# Side-chain replacements in a minibinder against a Sphingobacterium SCO protein

The target was an SCO family protein from Sphingobacterium.

Target sequence: MQSFKFLRASLLLFSISVFHSCINQNKDKDDLPIMGEKEIVLVEKDGKKANDTIYHTIPAFRFVDQDSVWVSNEDVADKIYLADFFFTRCPTICPLLAKNMLIIAKEFEHEKRFVILSHTIDDKHDTPTVLRDYAKKVGAPLNWRFLNGPQNAVYKIAGKEGYFSYAEENPDVPGGFDHSGAFTLVDTKGHVRGVYDGTNEEDTKKAIVDIRKLLTQL

Starting minibinder, 65 residues: SREEKIKILENLETIMRAMFRMMFKKFKESVKKGFSEEEIKKKLKIPAEYLLELMEEYIEVKEEL

A model of the two together, with the target as the first chain:
């Protein structure tokens, strides 16, 4: 009789401690910090001056997808999204990048608050029709959109002003382009919350975990 | 916080490693094709400048720890 009461009291204390620890961890920690420069500005709120923080934010873009539909920042403003850079004639790292991105795309294919934006860096060859055929070839779900935009705009948004990736024309290498193969996680405010090596399976798993974390915060 | 800065450093390391991998591959291919030292330096200039900017950000975040 006394041993059963002691065992029940121990289980209750353990359960309460575990719940308090988890709640405090989730409340007090953000393990997906915003990347990039911060700017602190003075703003007026209710006639009172206060500090506000302006974070690095994905610049305005307006590109066309594989179905000739325009996609802009407004179309993803209510979504968590992953962005990367590719081209359909990439002989080297892009098959591996597409494989790893497909794993992520399938994990979230029924999640309407998540989308993938893959930017071609070969805008002259990778027309919307070519991108649609490529999407079919890689087995892309509907949450995976393939974007064509002016080369200079795509290269600019790829780097330090946007996704912290890299894209550049290079006529001296196979395929004619250089790119880093990074995946960039962006929240609903256009903030960069993570960067992943698209050639790495462990980074693919980490991206899935981090996407789930952001989705639970919506 | 300290934990947030550590995560930022990890993300910067990921970007920098991806840049190094791409640049090293570009270097090796250029040597194989017989490009001169000057031509190779010119081909690597833009990505190297970006890598240096990433390193500066890394150092700044590290110093805030």
């Amino acid at each position: 009789m006394q041993s059963f009461k002691f065992l029940r009291a121990s289980l209750l204390l353990f359960s309460i401690s575990v719940f308090h620890s988890c709640i405090n961890q989730n409340k007090d920690k953000d393990d997906l910090p915003i990347m990039g420069e911060k700017e602190i500005v003075l703003v007026e709120k209710d006639g009172k001056k206060a500090n506000d923080t302006i974070y690095h934010t994905i610049p305005a873009f307006r590109f066309v997808d594989q179905d000739s539909v325009w996609v802009s920042n407004e179309d993803v403003a209510d979504k968590i999204y992953l962005a990367d850079f590719f081209f359909t004639r990439c002989p080297t790292i892009c098959p591996l990048l597409a494989k790893n991105m497909l794993i992520i795309a399938k994990e979230f294919e029924h999640e309407k608050r998540f989308v993938i934006l893959s930017h071609t860096i070969d805008d002259k060859h990778d027309t919307p029709t070519v991108l649609r055929d490529y999407a079919k070839k890689v087995g892309a779900p509907l949450n995976w959109r393939f974007l064509n935009g002016p080369q200079n705009a795509v290269y600019k948004i790829a780097g330090k002003e946007g996704y912290f990736s890299y894209a550049e024309e290079n006529p001296d290498v196979p395929g004619g382009f250089d790119h880093s193969g990074a995946f960039t996680l962006v929240d609903t405010k256009g903030h960069v919350r993570g960067v992943y090596d698209g050639t790495n399976e462990e980074d693919t798993k980490k991206a899935i975990v981090d996407i789930r974390k952001l989705l639970t915060q919506l | 916080s300290r934990e947030e800065k550590i995560k930022i450093l990890e993300n910067l390391e990921t970007i920098m490693r991806a840049m190094f991998r791409m640049m090293f591959k570009k270097f090796k291919e250029s040597v194989k094709k017989g490009f001169s030292e000057e031509e190779i330096k010119k081909k690597l200039k833009i990505p190297a400048e970006y890598l240096l900017e990433l390193m500066e950000e890394y150092i700044e975040v590290k110093e805030e720890l």

The site on the target included a loop around Pro33 and Met35, the strand segment Val195 to Asp197, and a largely looped stretch from Gly159 to Ser180. The binder's first helix ran across all three, while its second helix reached target Lys160, Tyr166 and Asp172. All structures and binding effects described here were inferred by computation, not observed in experiments.

## 1. T14Y and K26Q

In the binder's first helix, Thr14 rested against target Tyr196 and Asp197, and Lys26 formed a salt bridge with target Asp178. The design scored far below the start, and no reliable pose emerged. Tyrosine may have been too bulky beside the strand, although the two replacements were not separated.

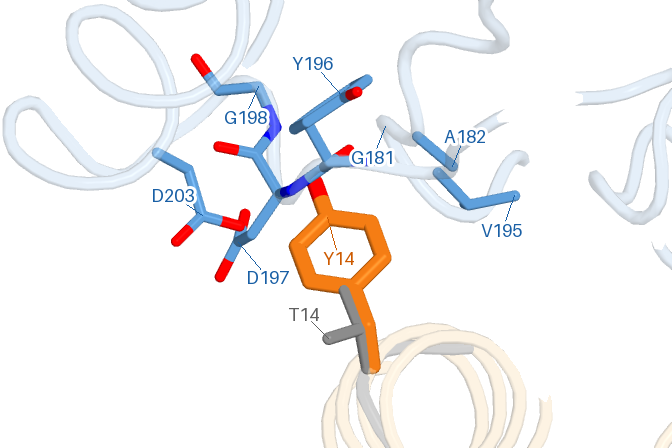
T14Y overlaid on the earlier pose near target Tyr196 and Asp197, with the old side chain gray, the new one orange and target residues blue. Throughout, dashed lines are the polar contacts of just the one model drawn; the discussion ignores those that don't recur across predictions.

## 2. Y50Q

Tyr50, in the binder's second helix, lay against target Gly159, Lys160 and Tyr166 and hydrogen-bonded to the Ser165 backbone. Glutamine was predicted to weaken binding greatly. The binder could not be placed with confidence, perhaps because a flexible amide could not supply the ring's broad packing surface.

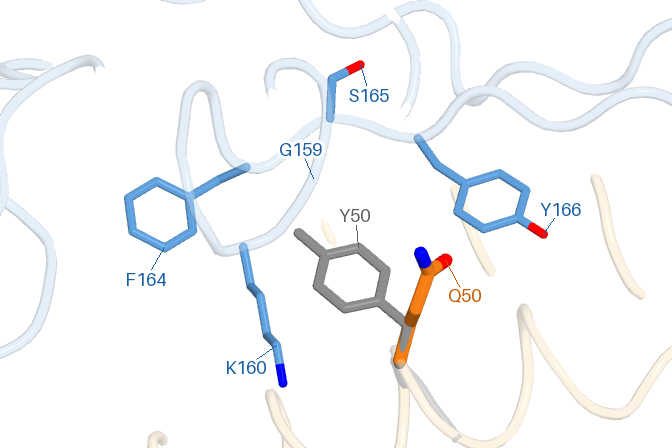
Y50Q overlaid on the earlier pose, beside target Lys160, Ser165 and Tyr166.

## 3. E10D and M19Q

On the first helix, binder Glu10 grazed target Lys206, and binder Met19 leaned on target Tyr166. The modelled interface deteriorated sharply, leaving no dependable pose. A polar amide may have suited the aromatic ring poorly, though E10D could also have contributed.

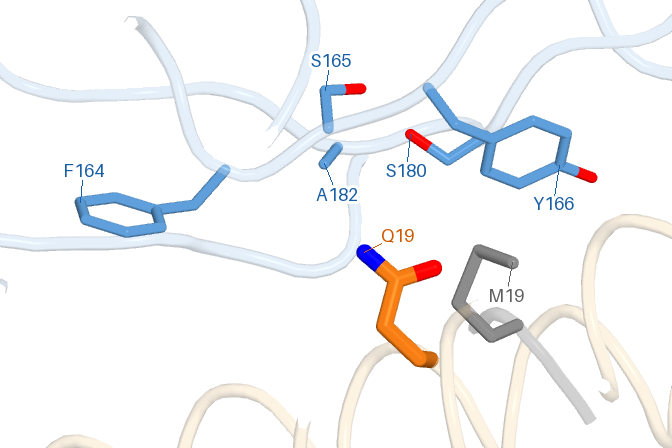
M19Q near target Phe164, Tyr166 and Ser180.

## 4. M22H and K26A

Binder Met22 touched target Tyr166, Asp178 and His179, one helical turn from the bridge between binder Lys26 and target Asp178. This design scored about level with the start, which remained the running best. His22 met target Tyr166 and Glu168 and hydrogen-bonded to Asp178, while Ala26 made no lasting contact. Binder Lys25 took over the salt bridge, which may have offset the loss.

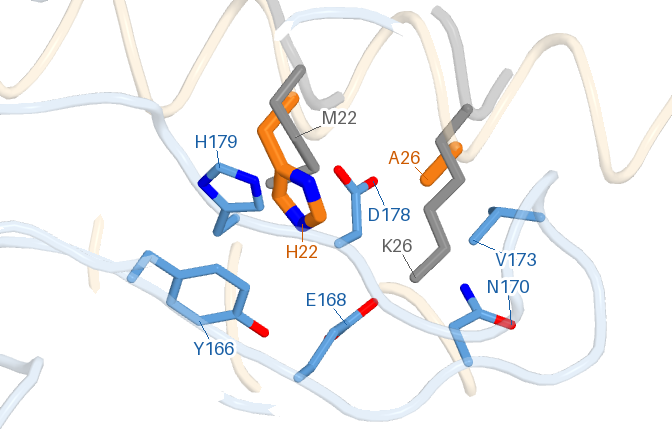
M22H and K26A near target Tyr166, Glu168 and Asp178.

## 5. K45R and E53D

In the binder's second helix, Lys45 had no stable target contact, whereas Glu53 formed a salt bridge with target Lys160. Predicted binding weakened greatly, and the pose became uncertain. Both charges were preserved, so aspartate's shorter reach was a plausible cause, though it was not tested alone.

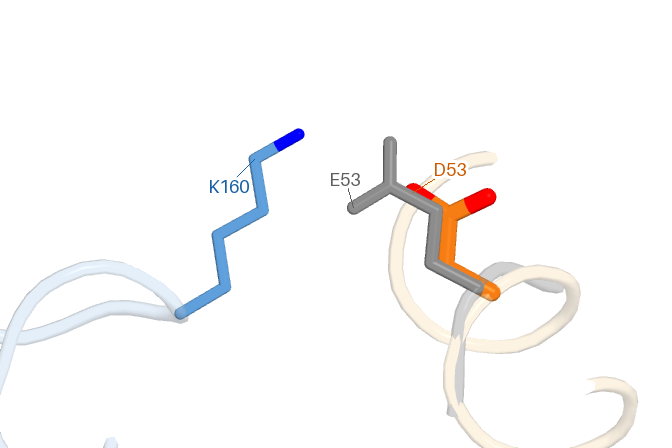
E53D overlaid on the earlier pose, beside target Lys160.

## 6. K33G

Lys33, late in the binder's first helix, hydrogen-bonded to the backbone of target Asp172. With glycine, the design scored far below the running best and had no trustworthy pose. Removing the side chain may have both cost a contact and loosened the helix.

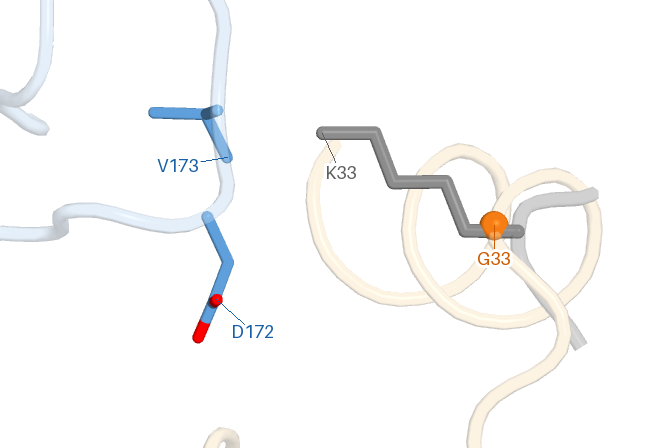
K33G overlaid on the earlier pose, near target Asp172 and Val173.

## 7. E10K and K33Y

Binder Glu10 only brushed target Lys206, while binder Lys33 bonded to the target's Asp172 backbone. Predicted binding was essentially unchanged, and the pair was not kept. Lys10 remained marginal, and Tyr33 settled against target Pro174. Compared with glycine, this suggested that position 33 needed a substantial side chain more than a positive charge.

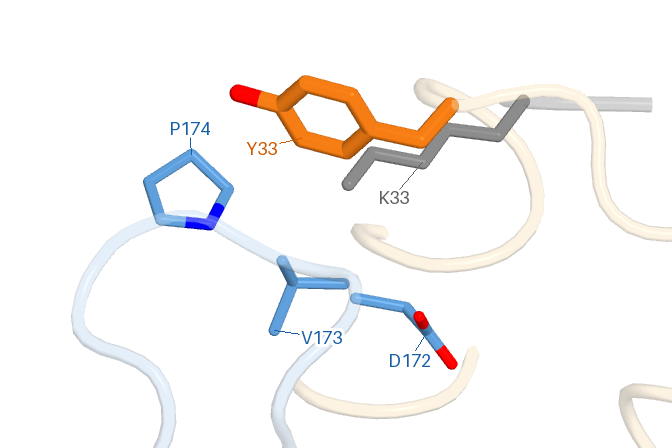
K33Y beside target Asp172, Val173 and Pro174.

## 8. M22R and E29D

Binder Met22 sat among target Tyr166, Asp178 and His179, and binder Glu29 skimmed target Val173. The modelled interface deteriorated. Arg22 paired with target Asp178 and bonded to the His179 backbone, but no longer covered Tyr166, and binder Lys26 lost its salt bridge. The new polar contacts may have been worth less than those they displaced. Binder Asp29 stayed peripheral.

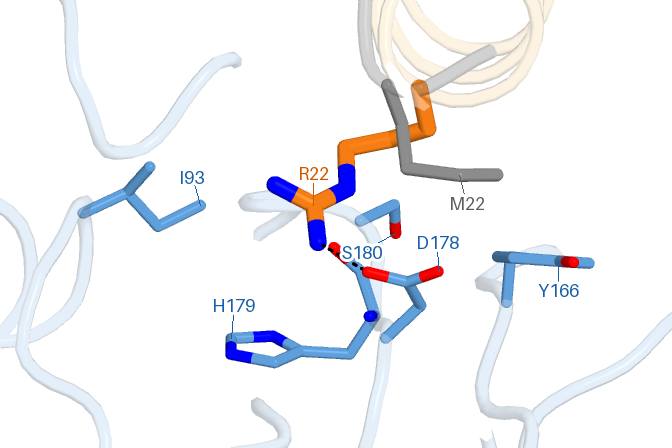
M22R near target Tyr166, Asp178 and His179.

## 9. T14L

Binder Thr14 faced the target strand at Tyr196 and Asp197. The leucine design scored below the running best. Leu14 retained both neighbours, and binder Ile8 gained target Met35, so the contacts did not explain the decline.

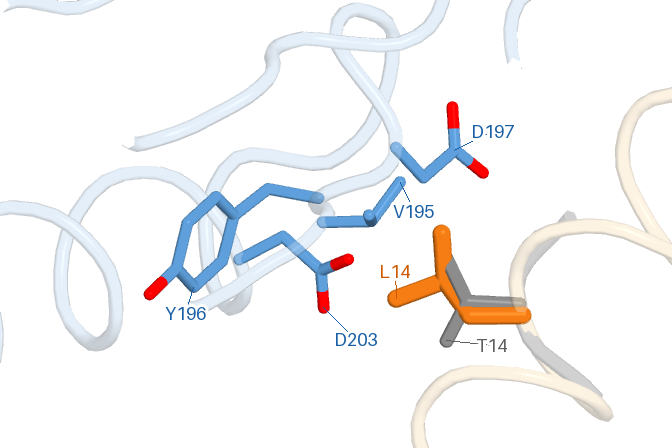
T14L against target Tyr196 and Asp197.

## 10. M19S and Y50F

Binder Met19 and Tyr50 both touched target Tyr166, and Tyr50 also bonded to the target's Ser165 backbone. The pair was predicted to weaken binding and gave no reliable pose. Serine removed nonpolar bulk and phenylalanine removed a hydroxyl, and either loss could have mattered.

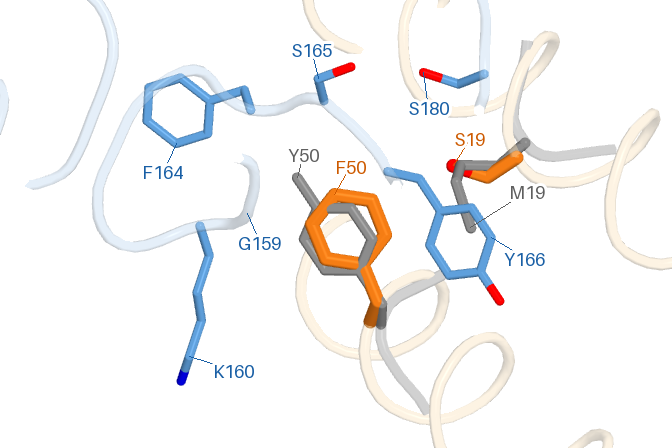
Y50F and M19S near target Lys160, Ser165 and Tyr166.

## 11. T14M

Methionine replaced binder Thr14, the neighbour of target Tyr196 and Asp197. The modelled interface deteriorated, and the binder's placement was uncertain. Tyrosine, leucine and methionine had all appeared in poorer designs, suggesting that this spot preferred a compact side chain.

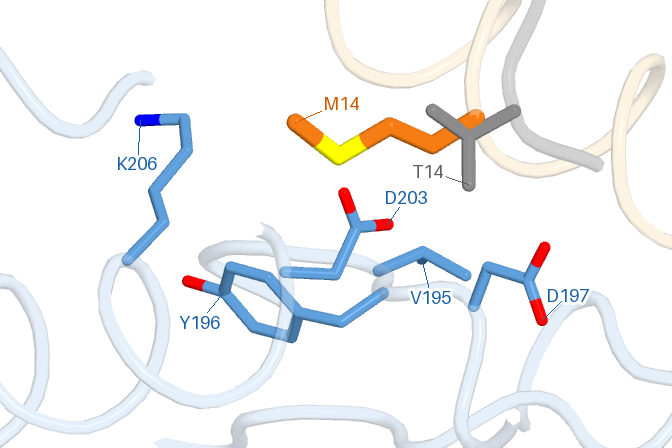
T14M near target Tyr196, Asp197 and Asp203.

## 12. K7D and A18H

Along the binder's first helix, Lys7 touched target Asp31 and Pro33, and Ala18 touched target Ser180. The design scored far below the running best, with no dependable pose. Asp7 may have repelled target Asp31, or histidine's polar ring may have fitted badly at position 18.

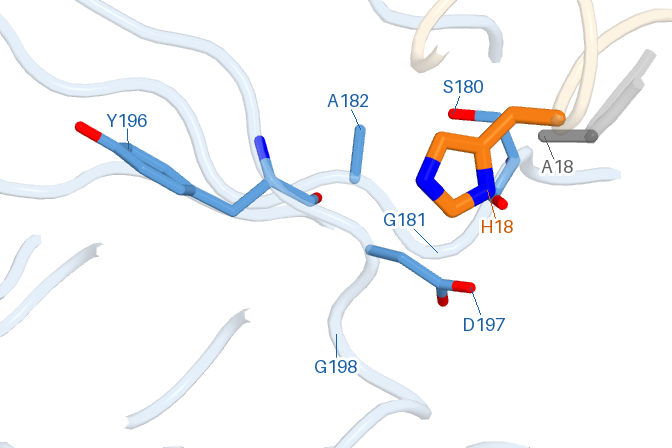
A18H near target Ser180, Ala182 and Asp197.

## 13. I8E

Ile8, early in the binder's first helix, rested on target Pro33. Glutamate was predicted to strengthen binding, and this design became the running best. Glu8 reached both Pro33 and Met35 of the target, while binder Asn11 gained target Gly194 and binder Glu4 lost target Pro33. Glutamate's methylene groups probably preserved packing while its charged tip suited a partly exposed position.

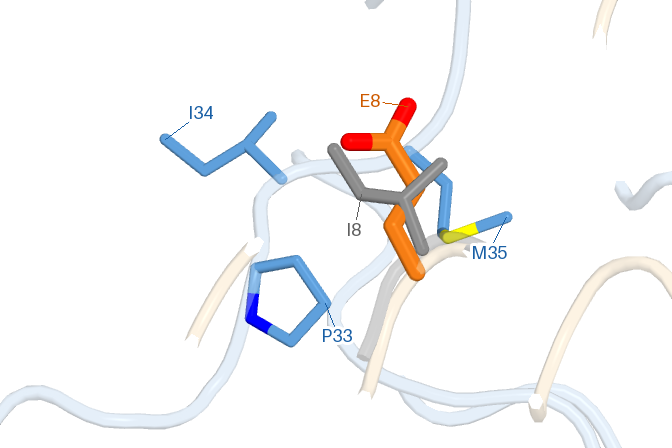
I8E beside target Pro33, Ile34 and Met35.

## 14. A18L and F35Y

Binder Ala18 touched target Ser180, and Phe35, in the loop between the binder's helices, lay against target Asp172. The modelled interface improved greatly, and both replacements were carried forward with I8E. Leu18 extended to target Ala182 and Asp197, and Tyr35 added a hydrogen bond to target Asp172. Binder Arg21 also gained a bond to target Thr199, though binder Tyr50 lost target Tyr166. Fuller packing and new hydrogen bonds may both have helped, but their shares were unresolved.

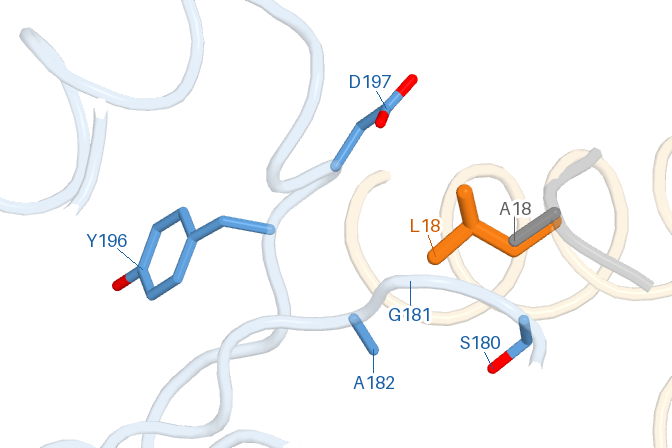
A18L among target Ser180, Ala182 and Asp197.

## 15. I46L

Ile46, on the binder's second helix, made only glancing contact with target Tyr166. The design scored about the same as the running best and was not retained. Leu46 was equally marginal, consistent with an exchange of similar side chains at the interface's edge.

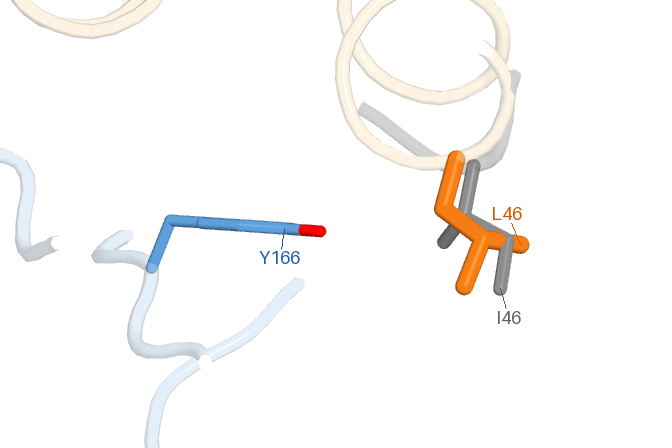
I46L beside target Tyr166.

## 16. E4Q and M22L

Binder Glu4 touched target Asp31, and binder Met22 lay against target Tyr166, Asp178 and His179. These replacements were predicted to weaken binding substantially. The pose shifted, putting Leu22 against target Gly181, Ala182 and Asp197, with Gln4 just reaching target Lys38. Binder Glu8 left target Pro33 and Met35. Branched leucine may have fitted methionine's place poorly, although E4Q could not be excluded.

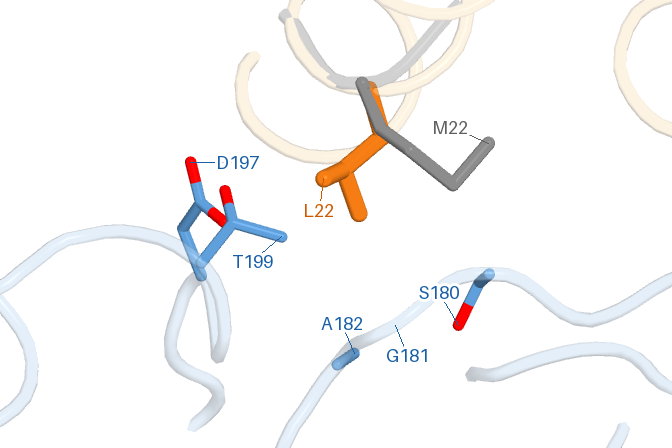
M22L near target Gly181, Ala182 and Asp197, with the old binder overlaid on the new pose.

## 17. N11H and P47M

Binder Asn11 touched target Met35 and Gly194 and bonded to the Val195 backbone, while Pro47, in the binder's second helix, met target Tyr166. The design scored above the running best and replaced it. His11 kept those contacts and added target Pro33 and Tyr196, and Met47 stayed on target Tyr166. Elsewhere, target Ser180 passed from binder Leu18 to Met22, and binder Lys26 lost its bridge to target Asp178. Histidine's wider packing or a more regular helix without proline could have accounted for the gain.

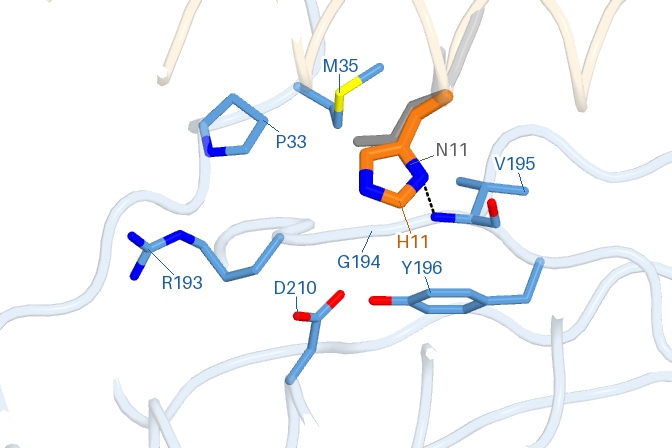
N11H among target Pro33, Met35, Val195 and Tyr196.

## 18. R21K and K26I

Binder Arg21 formed a salt bridge with target Asp197 and hydrogen-bonded to target Thr199 and the Ser180 backbone. Binder Lys26 now paired with target Glu168. The modelled interface deteriorated, and neither replacement was kept. Lys21 retained only the salt bridge, and Ile26 scarcely reached the target. Lysine probably could not match arginine's spread of hydrogen bond donors, though the lost charge at position 26 may also have counted.

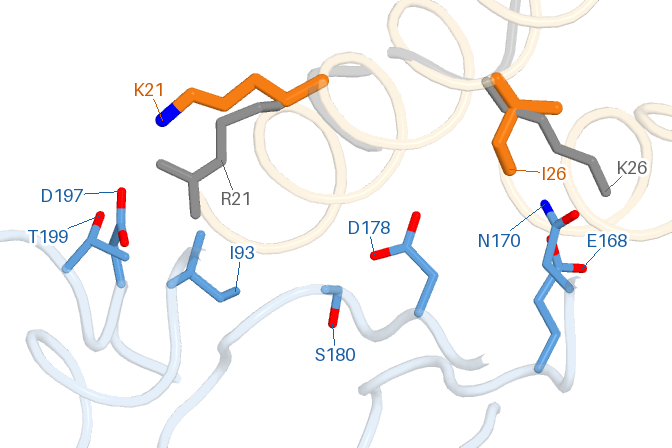
R21K and K26I near target Glu168, Ser180, Asp197 and Thr199.

## The overall best and what the predictions favored

Design 17 was the overall best, carrying I8E, N11H, A18L, F35Y and P47M. It scored far above the start, and its interface was predicted with confidence.

Final sequence: SREEKIKELEHLETIMRLMFRMMFKKFKESVKKGYSEEEIKKKLKIMAEYLLELMEEYIEVKEEL

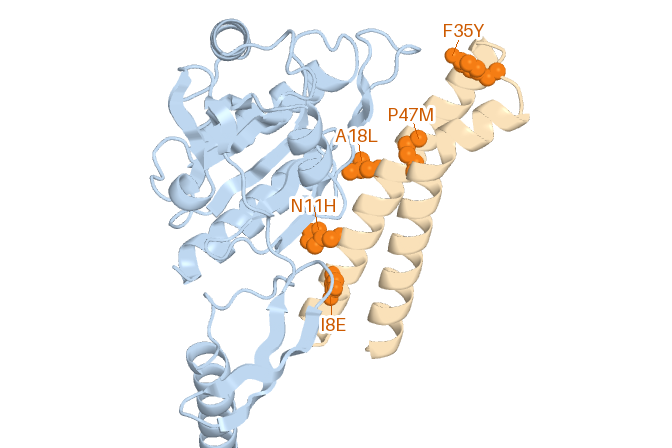
The final complex, with the target pale blue, the binder pale orange and side chains differing from the start as orange spheres.

The predictions favored a first helix that carried most of the interface. Near the target's Pro33 and Met35, they preferred binder Glu8, which finally also paired with target Lys38, and accommodated a ring at position 11 that retained the backbone hydrogen bond. Around target Asp197, they favored compact threonine at binder position 14, nonpolar leucine at 18 and arginine at 21.

Target Tyr166 was best served by nonpolar cover, supplied by binder Met19, Met22, Ile46 and Met47, although histidine was tolerated at 22. The target's acidic Glu168, Asp172 and Asp178 were met by binder lysines and Tyr35, and target Lys160 by the binder's aromatic Tyr50 and acidic Glu53.

Single replacements argued against leucine or methionine at binder position 14, glycine at 33 and glutamine at 50. Less certainly, because they came in pairs, the predictions also disfavored aspartate at 7 or 53, histidine at 18, polar residues at 19, lysine at 21, and arginine or leucine at 22.